A protein surface built largely from β-strands poses a double chemical problem. Its exposed backbone needs hydrogen-bond partners in precise alignment, while its side chains form neighbouring oily and polar patches that a binder must match. The target here, Tctex1 domain-containing protein 2 from Oomycota, offered such a surface, bordered by helix and loops, and the binder was a nanobody.

Target sequence: MVAPSSLEDMTGIRLHPRLKPTTTKMKHILSQVLQEKLEKNVYQADKSAALTKELTDAIKMQLKAGNYPRFKYIVQVVLGEQRGEGVRMGCRCLWDAGIDCYASETFVNDSLFCVAVAYAVYLY

Starting nanobody: QVQLVESGGGLVQAGGSLRLSCAASESTLVPLQIGWFRQAPGPEREFVATINWDSGRQYYRNSVKGRFTISRDNAKNTVYLQMNNMKPEDTAVYYCAALYLDLGRGPSFESYWGQGTQVTVSS

This is the structural model for those sequences.
Amino acid sequence: MVAPSSLEDMTGIRLHPRLKPTTTKMKHILSQVLQEKLEKNVYQADKSAALTKELTDAIKMQLKAGNYPRFKYIVQVVLGEQRGEGVRMGCRCLWDAGIDCYASETFVNDSLFCVAVAYAVYLY
Amino acid sequence: QVQLVESGGGLVQAGGSLRLSCAASESTLVPLQIGWFRQAPGPEREFVATINWDSGRQYYRNSVKGRFTISRDNAKNTVYLQMNNMKPEDTAVYYCAALYLDLGRGPSFESYWGQGTQVTVSS
Repeated sequence: MVAPSSLEDMTGIRLHPRLKPTTTKMKHILSQVLQEKLEKNVYQADKSAALTKELTDAIKMQLKAGNYPRFKYIVQVVLGEQRGEGVRMGCRCLWDAGIDCYASETFVNDSLFCVAVAYAVYLY
Repeated sequence: QVQLVESGGGLVQAGGSLRLSCAASESTLVPLQIGWFRQAPGPEREFVATINWDSGRQYYRNSVKGRFTISRDNAKNTVYLQMNNMKPEDTAVYYCAALYLDLGRGPSFESYWGQGTQVTVSS
């Protein structure tokens, strides 16, 4: 017995997404990745770039596993030594004011700090 | 764009307590992390304690765990540092510092610092 489809969306080009990533779920992913990779870590300048890439890749992979069609993720990770210096980092990319949500998390220990921000961008 | 104003510094005897406050001005920026750093005479400024603004998760330098407590009052945009059982090595200028996210034309982070408040612990 084949159940009929309850919805047919072949006629519209402006479909609303049925599911969206939530800030809460994205924040949980950020927190989990930062804790797993940084909890026992000590800052090492010569390994900082590689660790930053590893964090970024892990976050992107877990975000994509949520299977939200038509969403792309932008992930920024800053990893630094705990020296009490100011932080300034900007993104010089074009981005659409229509971003639906973002999440951020931080991790801190005696040796290092880390800031991760993820943005979910809906593609029409 | 963000002003941070510290208060509560002063002179205290060893074993005593002080409470620092840091009031942040209202802003369209998104607060991520706010807390305290300190600088004793010498070249290095050191992390003391911070709190994640959204989750309330707290981080402490190991040497102050169990003696210092960071807390926040989101309604007043204020963060507190309760310093108990103070020791001469806690003597320093204490700075409030905060990290904000600007969601404007492109995501960016910027830190803001207060002017500092002197804390002196006499033996």

All structures and binding outcomes below were predicted by computer, not measured. Residues are numbered sequentially along each chain, not by an antibody convention. Each round mutated the reference, the best design up to that point, in its binding loops, CDR1 to CDR3.

## Round 1: Arg105 and Pro107

Introducing tryptophan in place of Arg105 and tyrosine in place of Pro107 decreased the binder's predicted affinity. In CDR3, Pro107 had nestled against the target's Gln76, Cys91, Trp95 and Tyr119. Tyrosine kept the backbone hydrogen bond to Cys91 and reached target Val117, but lost Gln76 and Trp95. Trp105 met target Arg92 and bonded to the backbone of Cys93, a residue arginine had only grazed, while binder Leu99 lost contact with target Val115. The larger rings may have unseated the loop, though neither was tested alone.

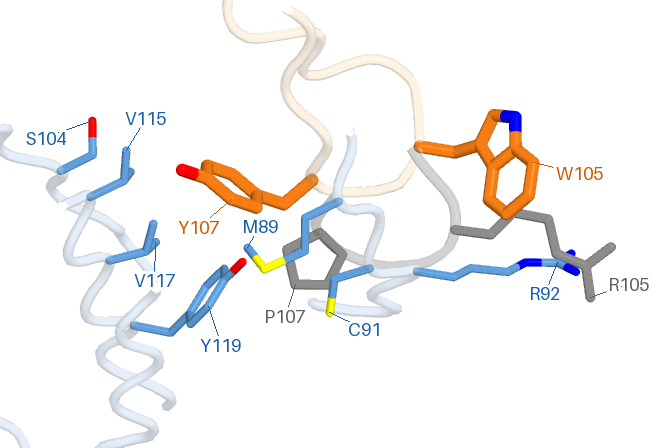
Tryptophan in place of Arg105 and tyrosine in place of Pro107, with old side chains gray, new ones orange, and target residues including Cys91, Arg92 and Tyr119 blue. Throughout, dashed lines are the polar contacts of just the one model drawn; the text counts only contacts that most of the models share.

## Round 2: Leu101

With tryptophan in place of Leu101, predicted binding came out stronger than for the reference. Leucine had touched only the target's Tyr102, whereas tryptophan lay along Tyr102, Ala103 and Ser104. Its broad, flat ring probably covered strand surface that leucine could not reach. In CDR2, Arg57 and Tyr59 also gained contacts with target Gln35, and Asn52 with the backbone of target Thr106, although binder Phe109 lost target Val78. This variant became the reference.

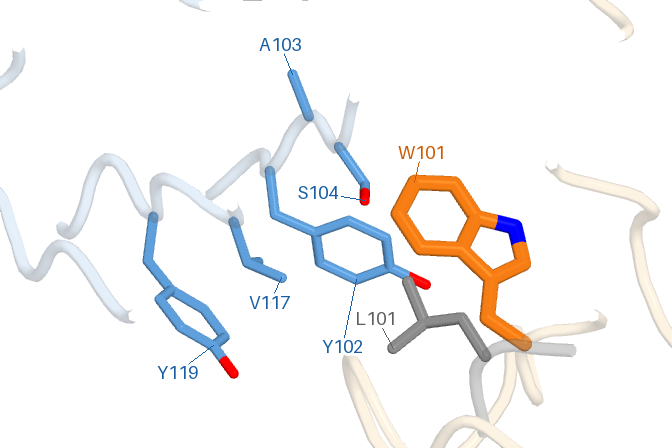
Tryptophan in place of Leu101, beside target Tyr102, Ala103, Ser104, Val117 and Tyr119.

## Round 3: Asp102

The variant with arginine in place of the binder's Asp102 was expected to bind far less tightly than the reference. Neither side chain made a lasting contact with the target, so local contacts did not explain the drop. The CDR2 contacts gained in round 2 disappeared, however, suggesting that the charge reversal acted indirectly, perhaps through loop shape.

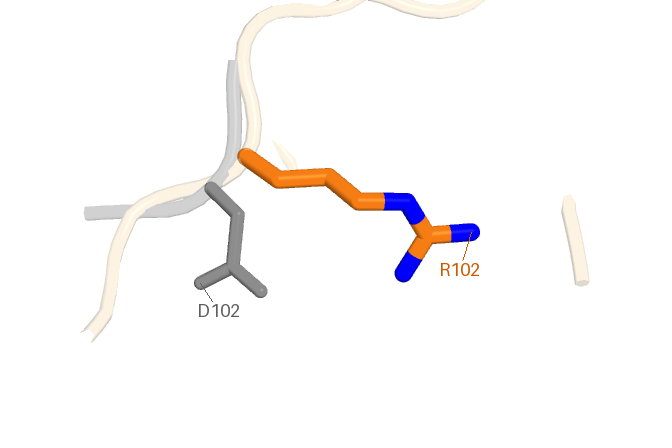
Arginine in place of Asp102, with no target residue near enough to be drawn.

## Round 4: Pro31 and Gln33

Carrying leucine in place of Pro31 and proline in place of Gln33, the nanobody was a much weaker predicted binder. Pro31 had no stable partner on the target, but Gln33 had hydrogen-bonded to target Thr106. The variant could not be placed reliably. A proline side chain cannot make that bond, and moving a proline within CDR1 may also have reshaped the loop.

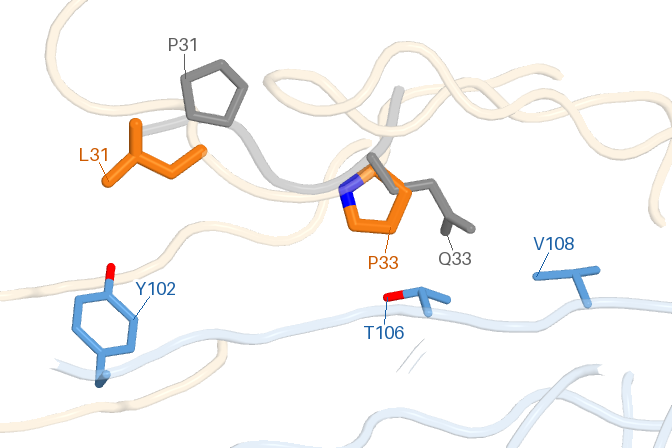
Leucine in place of Pro31 and proline in place of Gln33, with target Tyr102, Thr106 and Val108.

## Round 5: Leu99 and Leu103

For arginine in place of Leu99 and methionine in place of Leu103, the prediction was that binding went sharply down. Leu99 had rested on target Val115, while Leu103 only brushed target Tyr102. No dependable bound structure emerged. Burying a charge against valine was the likelier cause, although the two mutations were not separated.

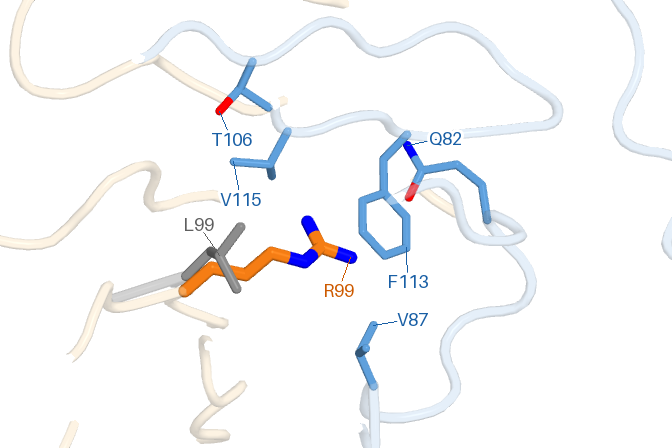
Arginine in place of Leu99, among target Gln82, Val87, Phe113 and Val115.

## Round 6: Arg57

Computed against the reference, lysine in place of Arg57 was strongly negative for binding. Arginine had hydrogen-bonded to Ser31 and leaned on Gln35 in the target's helix. Lysine bonded to Gln35 instead, and binder Tyr59 lost its own bond to that residue. Binder Asn52 also lost its bond to the backbone of target Thr106, and binder Glu110 its packing against target Arg88. Since the charge was conserved, arginine's reach and flat guanidinium group probably mattered.

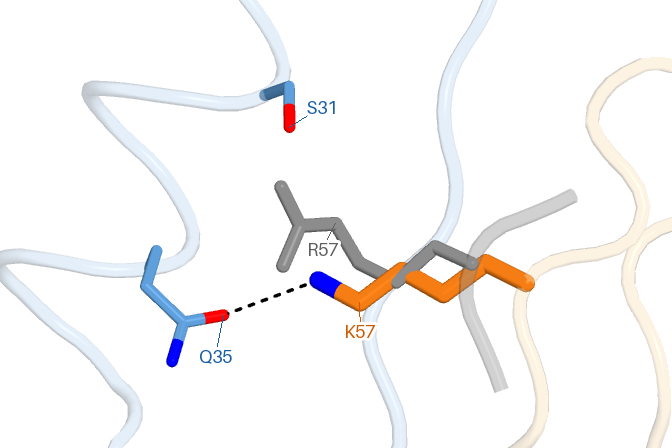
Lysine in place of Arg57, next to target Ser31 and Gln35.

## Round 7: Tyr59

Introducing aspartate in place of Tyr59 greatly decreased predicted affinity. The tyrosine had lain against target Phe107 and Val108 while hydrogen-bonding to Gln35 and the backbone of Thr106, thus linking helix and strand. The variant's position on the target was uncertain. Short and charged, aspartate presumably could neither span that distance nor cover the hydrophobic side chains.

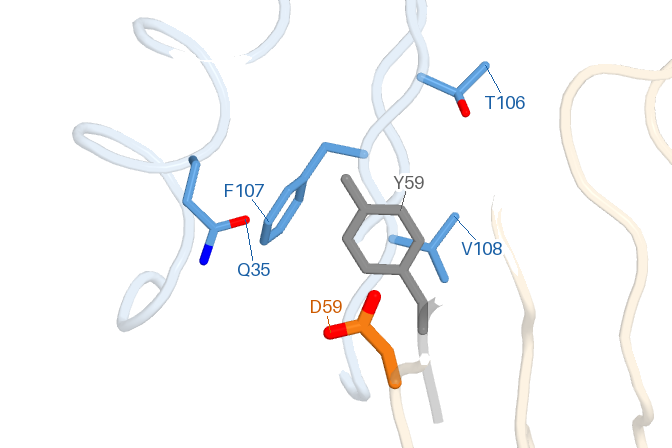
Aspartate in place of Tyr59, with target Gln35, Thr106, Phe107 and Val108.

## Round 8: Asp54 and Leu103

With histidine in place of Asp54 and valine in place of Leu103, modelled binding came out far weaker than for the reference. Asp54 had formed a salt bridge with target Lys27, which a mostly neutral histidine cannot reproduce. Leu103 had little contact to lose. The missing salt bridge was therefore the more plausible cause, but there was no trustworthy complex in which to check it.

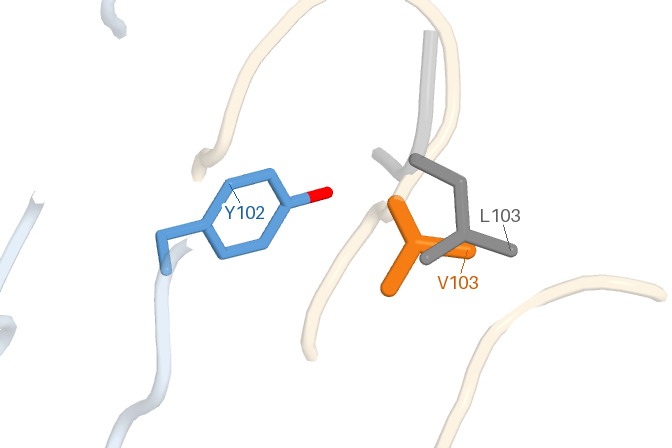
Valine in place of Leu103, near target Tyr102.

## Round 9: Pro107 and Phe109

The variant with glutamine in place of Pro107 and tyrosine in place of Phe109 was predicted to bind much less tightly. Pro107 had sat against target Cys91 and Tyr119. Phe109 had occupied a hydrophobic patch formed by target Met89, Val115 and Val117, its backbone paired with that of Met89. The variant found no well-defined placement. Both mutations added polar groups to largely nonpolar contacts, where shedding water may have cost more than it returned.

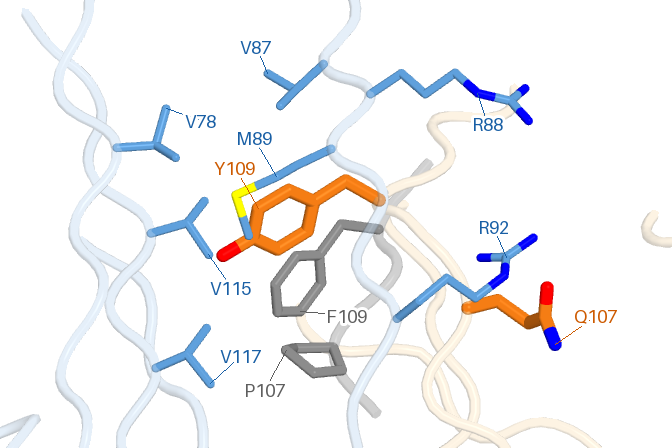
Glutamine in place of Pro107 and tyrosine in place of Phe109, laid onto the earlier design's pose near target Val78, Met89, Val115 and Val117.

## Round 10: Ser55 and Arg57

As a variant of the reference, the design with threonine in place of Ser55 and tryptophan in place of Arg57 was a far weaker binder in the prediction. Ser55 had only skimmed target Glu105, whereas Arg57 had engaged target Ser31 and Gln35. The new contacts could not be established. Losing arginine would fit round 6, though threonine's added branch may have contributed.

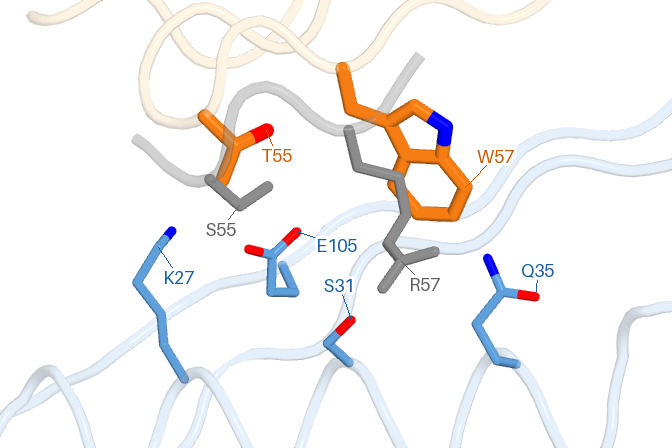
Threonine in place of Ser55 and tryptophan in place of Arg57, with target Lys27, Ser31, Gln35 and Glu105.

## Round 11: Leu103

The prediction for arginine in place of Leu103 was that binding stayed about level. Like leucine, arginine made only glancing contact with target Tyr102, and its charge could probably remain in water. This tolerance supported the inference that the mutations at binder Leu99 and Asp54 drove the losses in rounds 5 and 8. The reference kept its leucine.

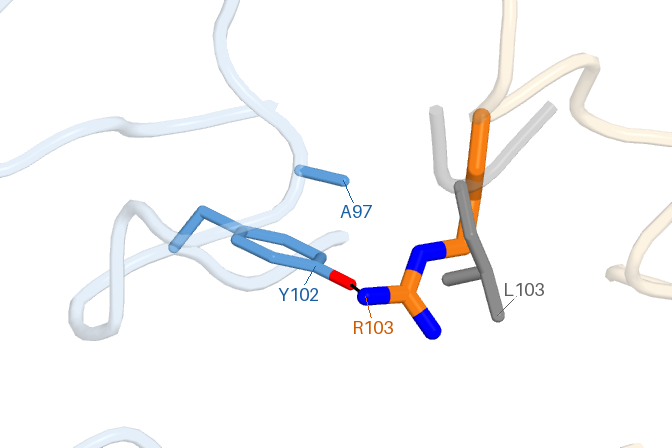
Arginine in place of Leu103, near target Ala97 and Tyr102.

## Round 12: Phe109 and Ser111

In the computed comparison, aspartate in place of both Phe109 and Ser111 was strongly unfavourable for binding. Phe109 had covered the hydrophobic patch, and Ser111 had rested on target Gly86 while bonding to the backbone of Val87 through its own backbone and side chain. No reliable arrangement was found for the variant. A carboxylate is costly to bury and cannot donate a hydrogen bond as serine does, so either mutation could have been responsible.

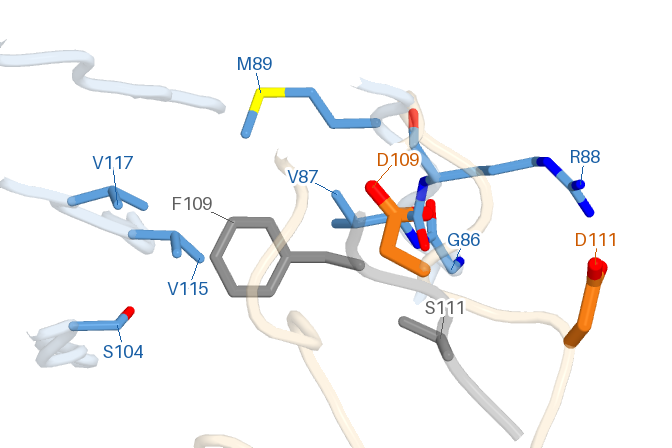
Aspartate in place of Phe109 and Ser111, laid onto the earlier design's pose beside target Gly86, Val87, Met89, Val115 and Val117.

## Round 13: Asp54 and Phe109

Introducing glutamate in place of Asp54 and proline in place of Phe109 decreased predicted affinity steeply, and left the binding geometry unresolved. Proline lacks both the ring that had covered the hydrophobic patch and the amide hydrogen used in strand pairing, here with target Met89. Glutamate kept the charge that had faced target Lys27, but on a longer arm. Proline seemed the more disruptive mutation, although its effect was not isolated.

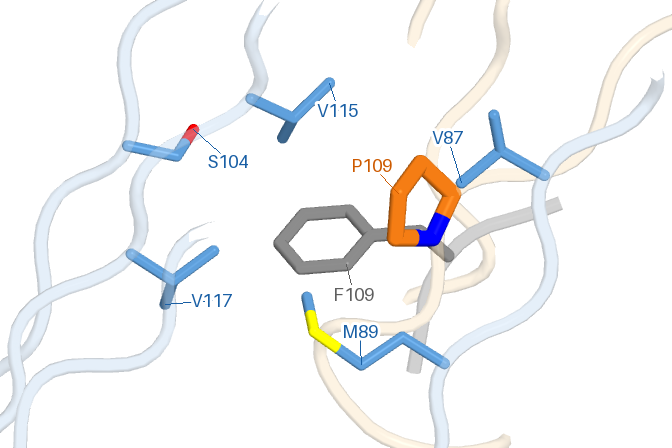
Proline in place of Phe109, with target Val87, Met89, Val115 and Val117.

## Round 14: Glu110 and Ser111

With aspartate in place of Glu110 and tryptophan in place of Ser111, computed binding came out much weaker. Glu110 had lain along target Arg88 and formed a salt bridge with it, while Ser111 fitted closely against target Gly86 and Val87. The variant gave no convincing complex. Aspartate may have fallen short of the arginine, or tryptophan may have forced the paired backbones apart.

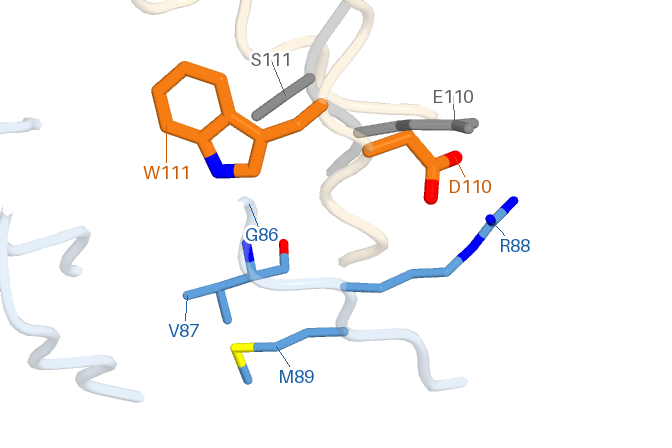
Aspartate in place of Glu110 and tryptophan in place of Ser111, along target Gly86, Val87, Arg88 and Met89.

## Round 15: Gln33

The variant with histidine in place of Gln33 was expected to bind less tightly than the reference. Histidine preserved the hydrogen bond to target Thr106 and added packing there, and binder Leu32, Thr50 and Phe109 also gained contacts. However, binder Asn52 lost its bonds to target Glu105 and the Thr106 backbone, and binder Phe47 parted from target Asn109. The extra packing apparently did not repay the disturbed polar network.

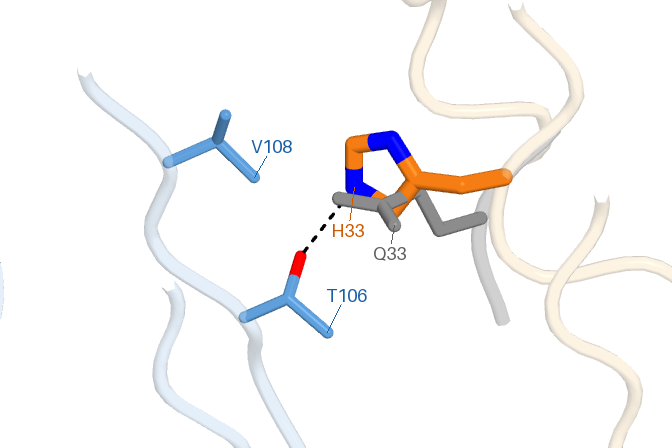
Histidine in place of Gln33, beside target Thr106 and Val108.

## Round 16: Leu32 and Gly106

Bearing isoleucine in place of Leu32 and proline in place of Gly106, the nanobody was a stronger predicted binder than the reference. Isoleucine rested on target Ser104 just as leucine had. Proline lightly touched target Cys91 and Trp95, where glycine had made no persistent contact, and binder Phe109 regained target Val78. Proline restricts the backbone and may have steadied CDR3 in its bound shape, but neither mutation could be credited alone. Both were carried into the new reference.

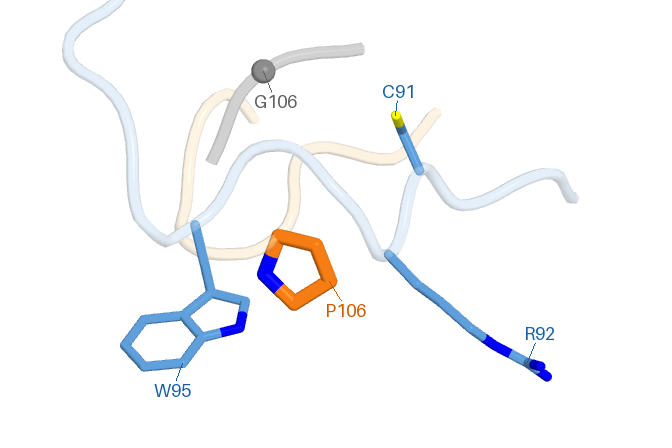
Proline in place of Gly106, with the old binder laid onto the new pose near target Cys91, Arg92 and Trp95.

## Round 17: Arg57

For tyrosine in place of Arg57, the prediction was a large fall in binding. Arginine had lain against target Gln35, and without it the binder could not be positioned with confidence. Together with rounds 6 and 10, this suggested that the helix favoured arginine's combination of length, shape and hydrogen-bond donors over either a simple charge or an aromatic ring.

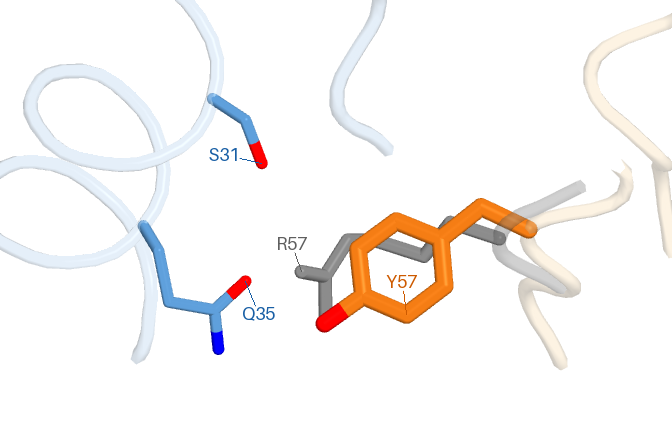
Tyrosine in place of Arg57, next to target Ser31 and Gln35.

## The resulting design

The best design was the reference from round 16, with isoleucine in place of Leu32, tryptophan in place of Leu101 and proline in place of Gly106. Its predicted binding was far better than that of the starting nanobody, and its interface was modelled with confidence.

Final nanobody: QVQLVESGGGLVQAGGSLRLSCAASESTLVPIQIGWFRQAPGPEREFVATINWDSGRQYYRNSVKGRFTISRDNAKNTVYLQMNNMKPEDTAVYYCAALYWDLGRPPSFESYWGQGTQVTVSS

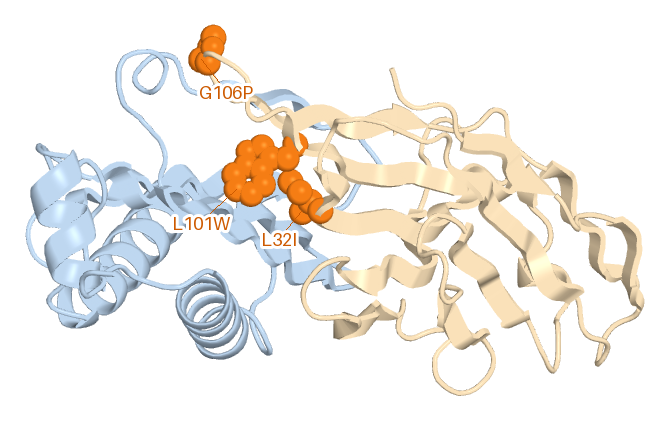
The whole final complex, with the target pale blue, the binder pale orange and the side chains that differ from the start as orange spheres.

The predictions favoured a binder whose CDR3 paired with a target strand, with the backbones of binder Pro107, Phe109 and Ser111 bonded to target Cys91, Met89 and Val87. Along this stretch they favoured a compact proline at 107, a nonpolar aromatic ring at 109, glutamate at 110 beside target Arg88 and a small hydroxyl at 111, although these positions were mutated only in pairs. Nearby, binder Leu99 covered target Val115. Tryptophan at 101, the only mutation to improve predicted binding on its own, finally stretched from target Tyr102 to Val117 and Tyr119. Binder Ile32 and Pro106 were favoured together.

On the more polar side of the site, the predictions favoured keeping binder Gln33 and Asn52 at target Thr106, binder Asp54 opposite target Lys27, binder Arg57 against the helix, and binder Tyr59 between helix and strand. Binder position 103, at the fringe, tolerated arginine. The mutations to avoid appeared to be those that put charged or polar groups on the hydrophobic patch, crowded or interrupted the paired backbone, reversed the charge of binder Asp102, or replaced binder Arg57, even with a residue as similar as lysine.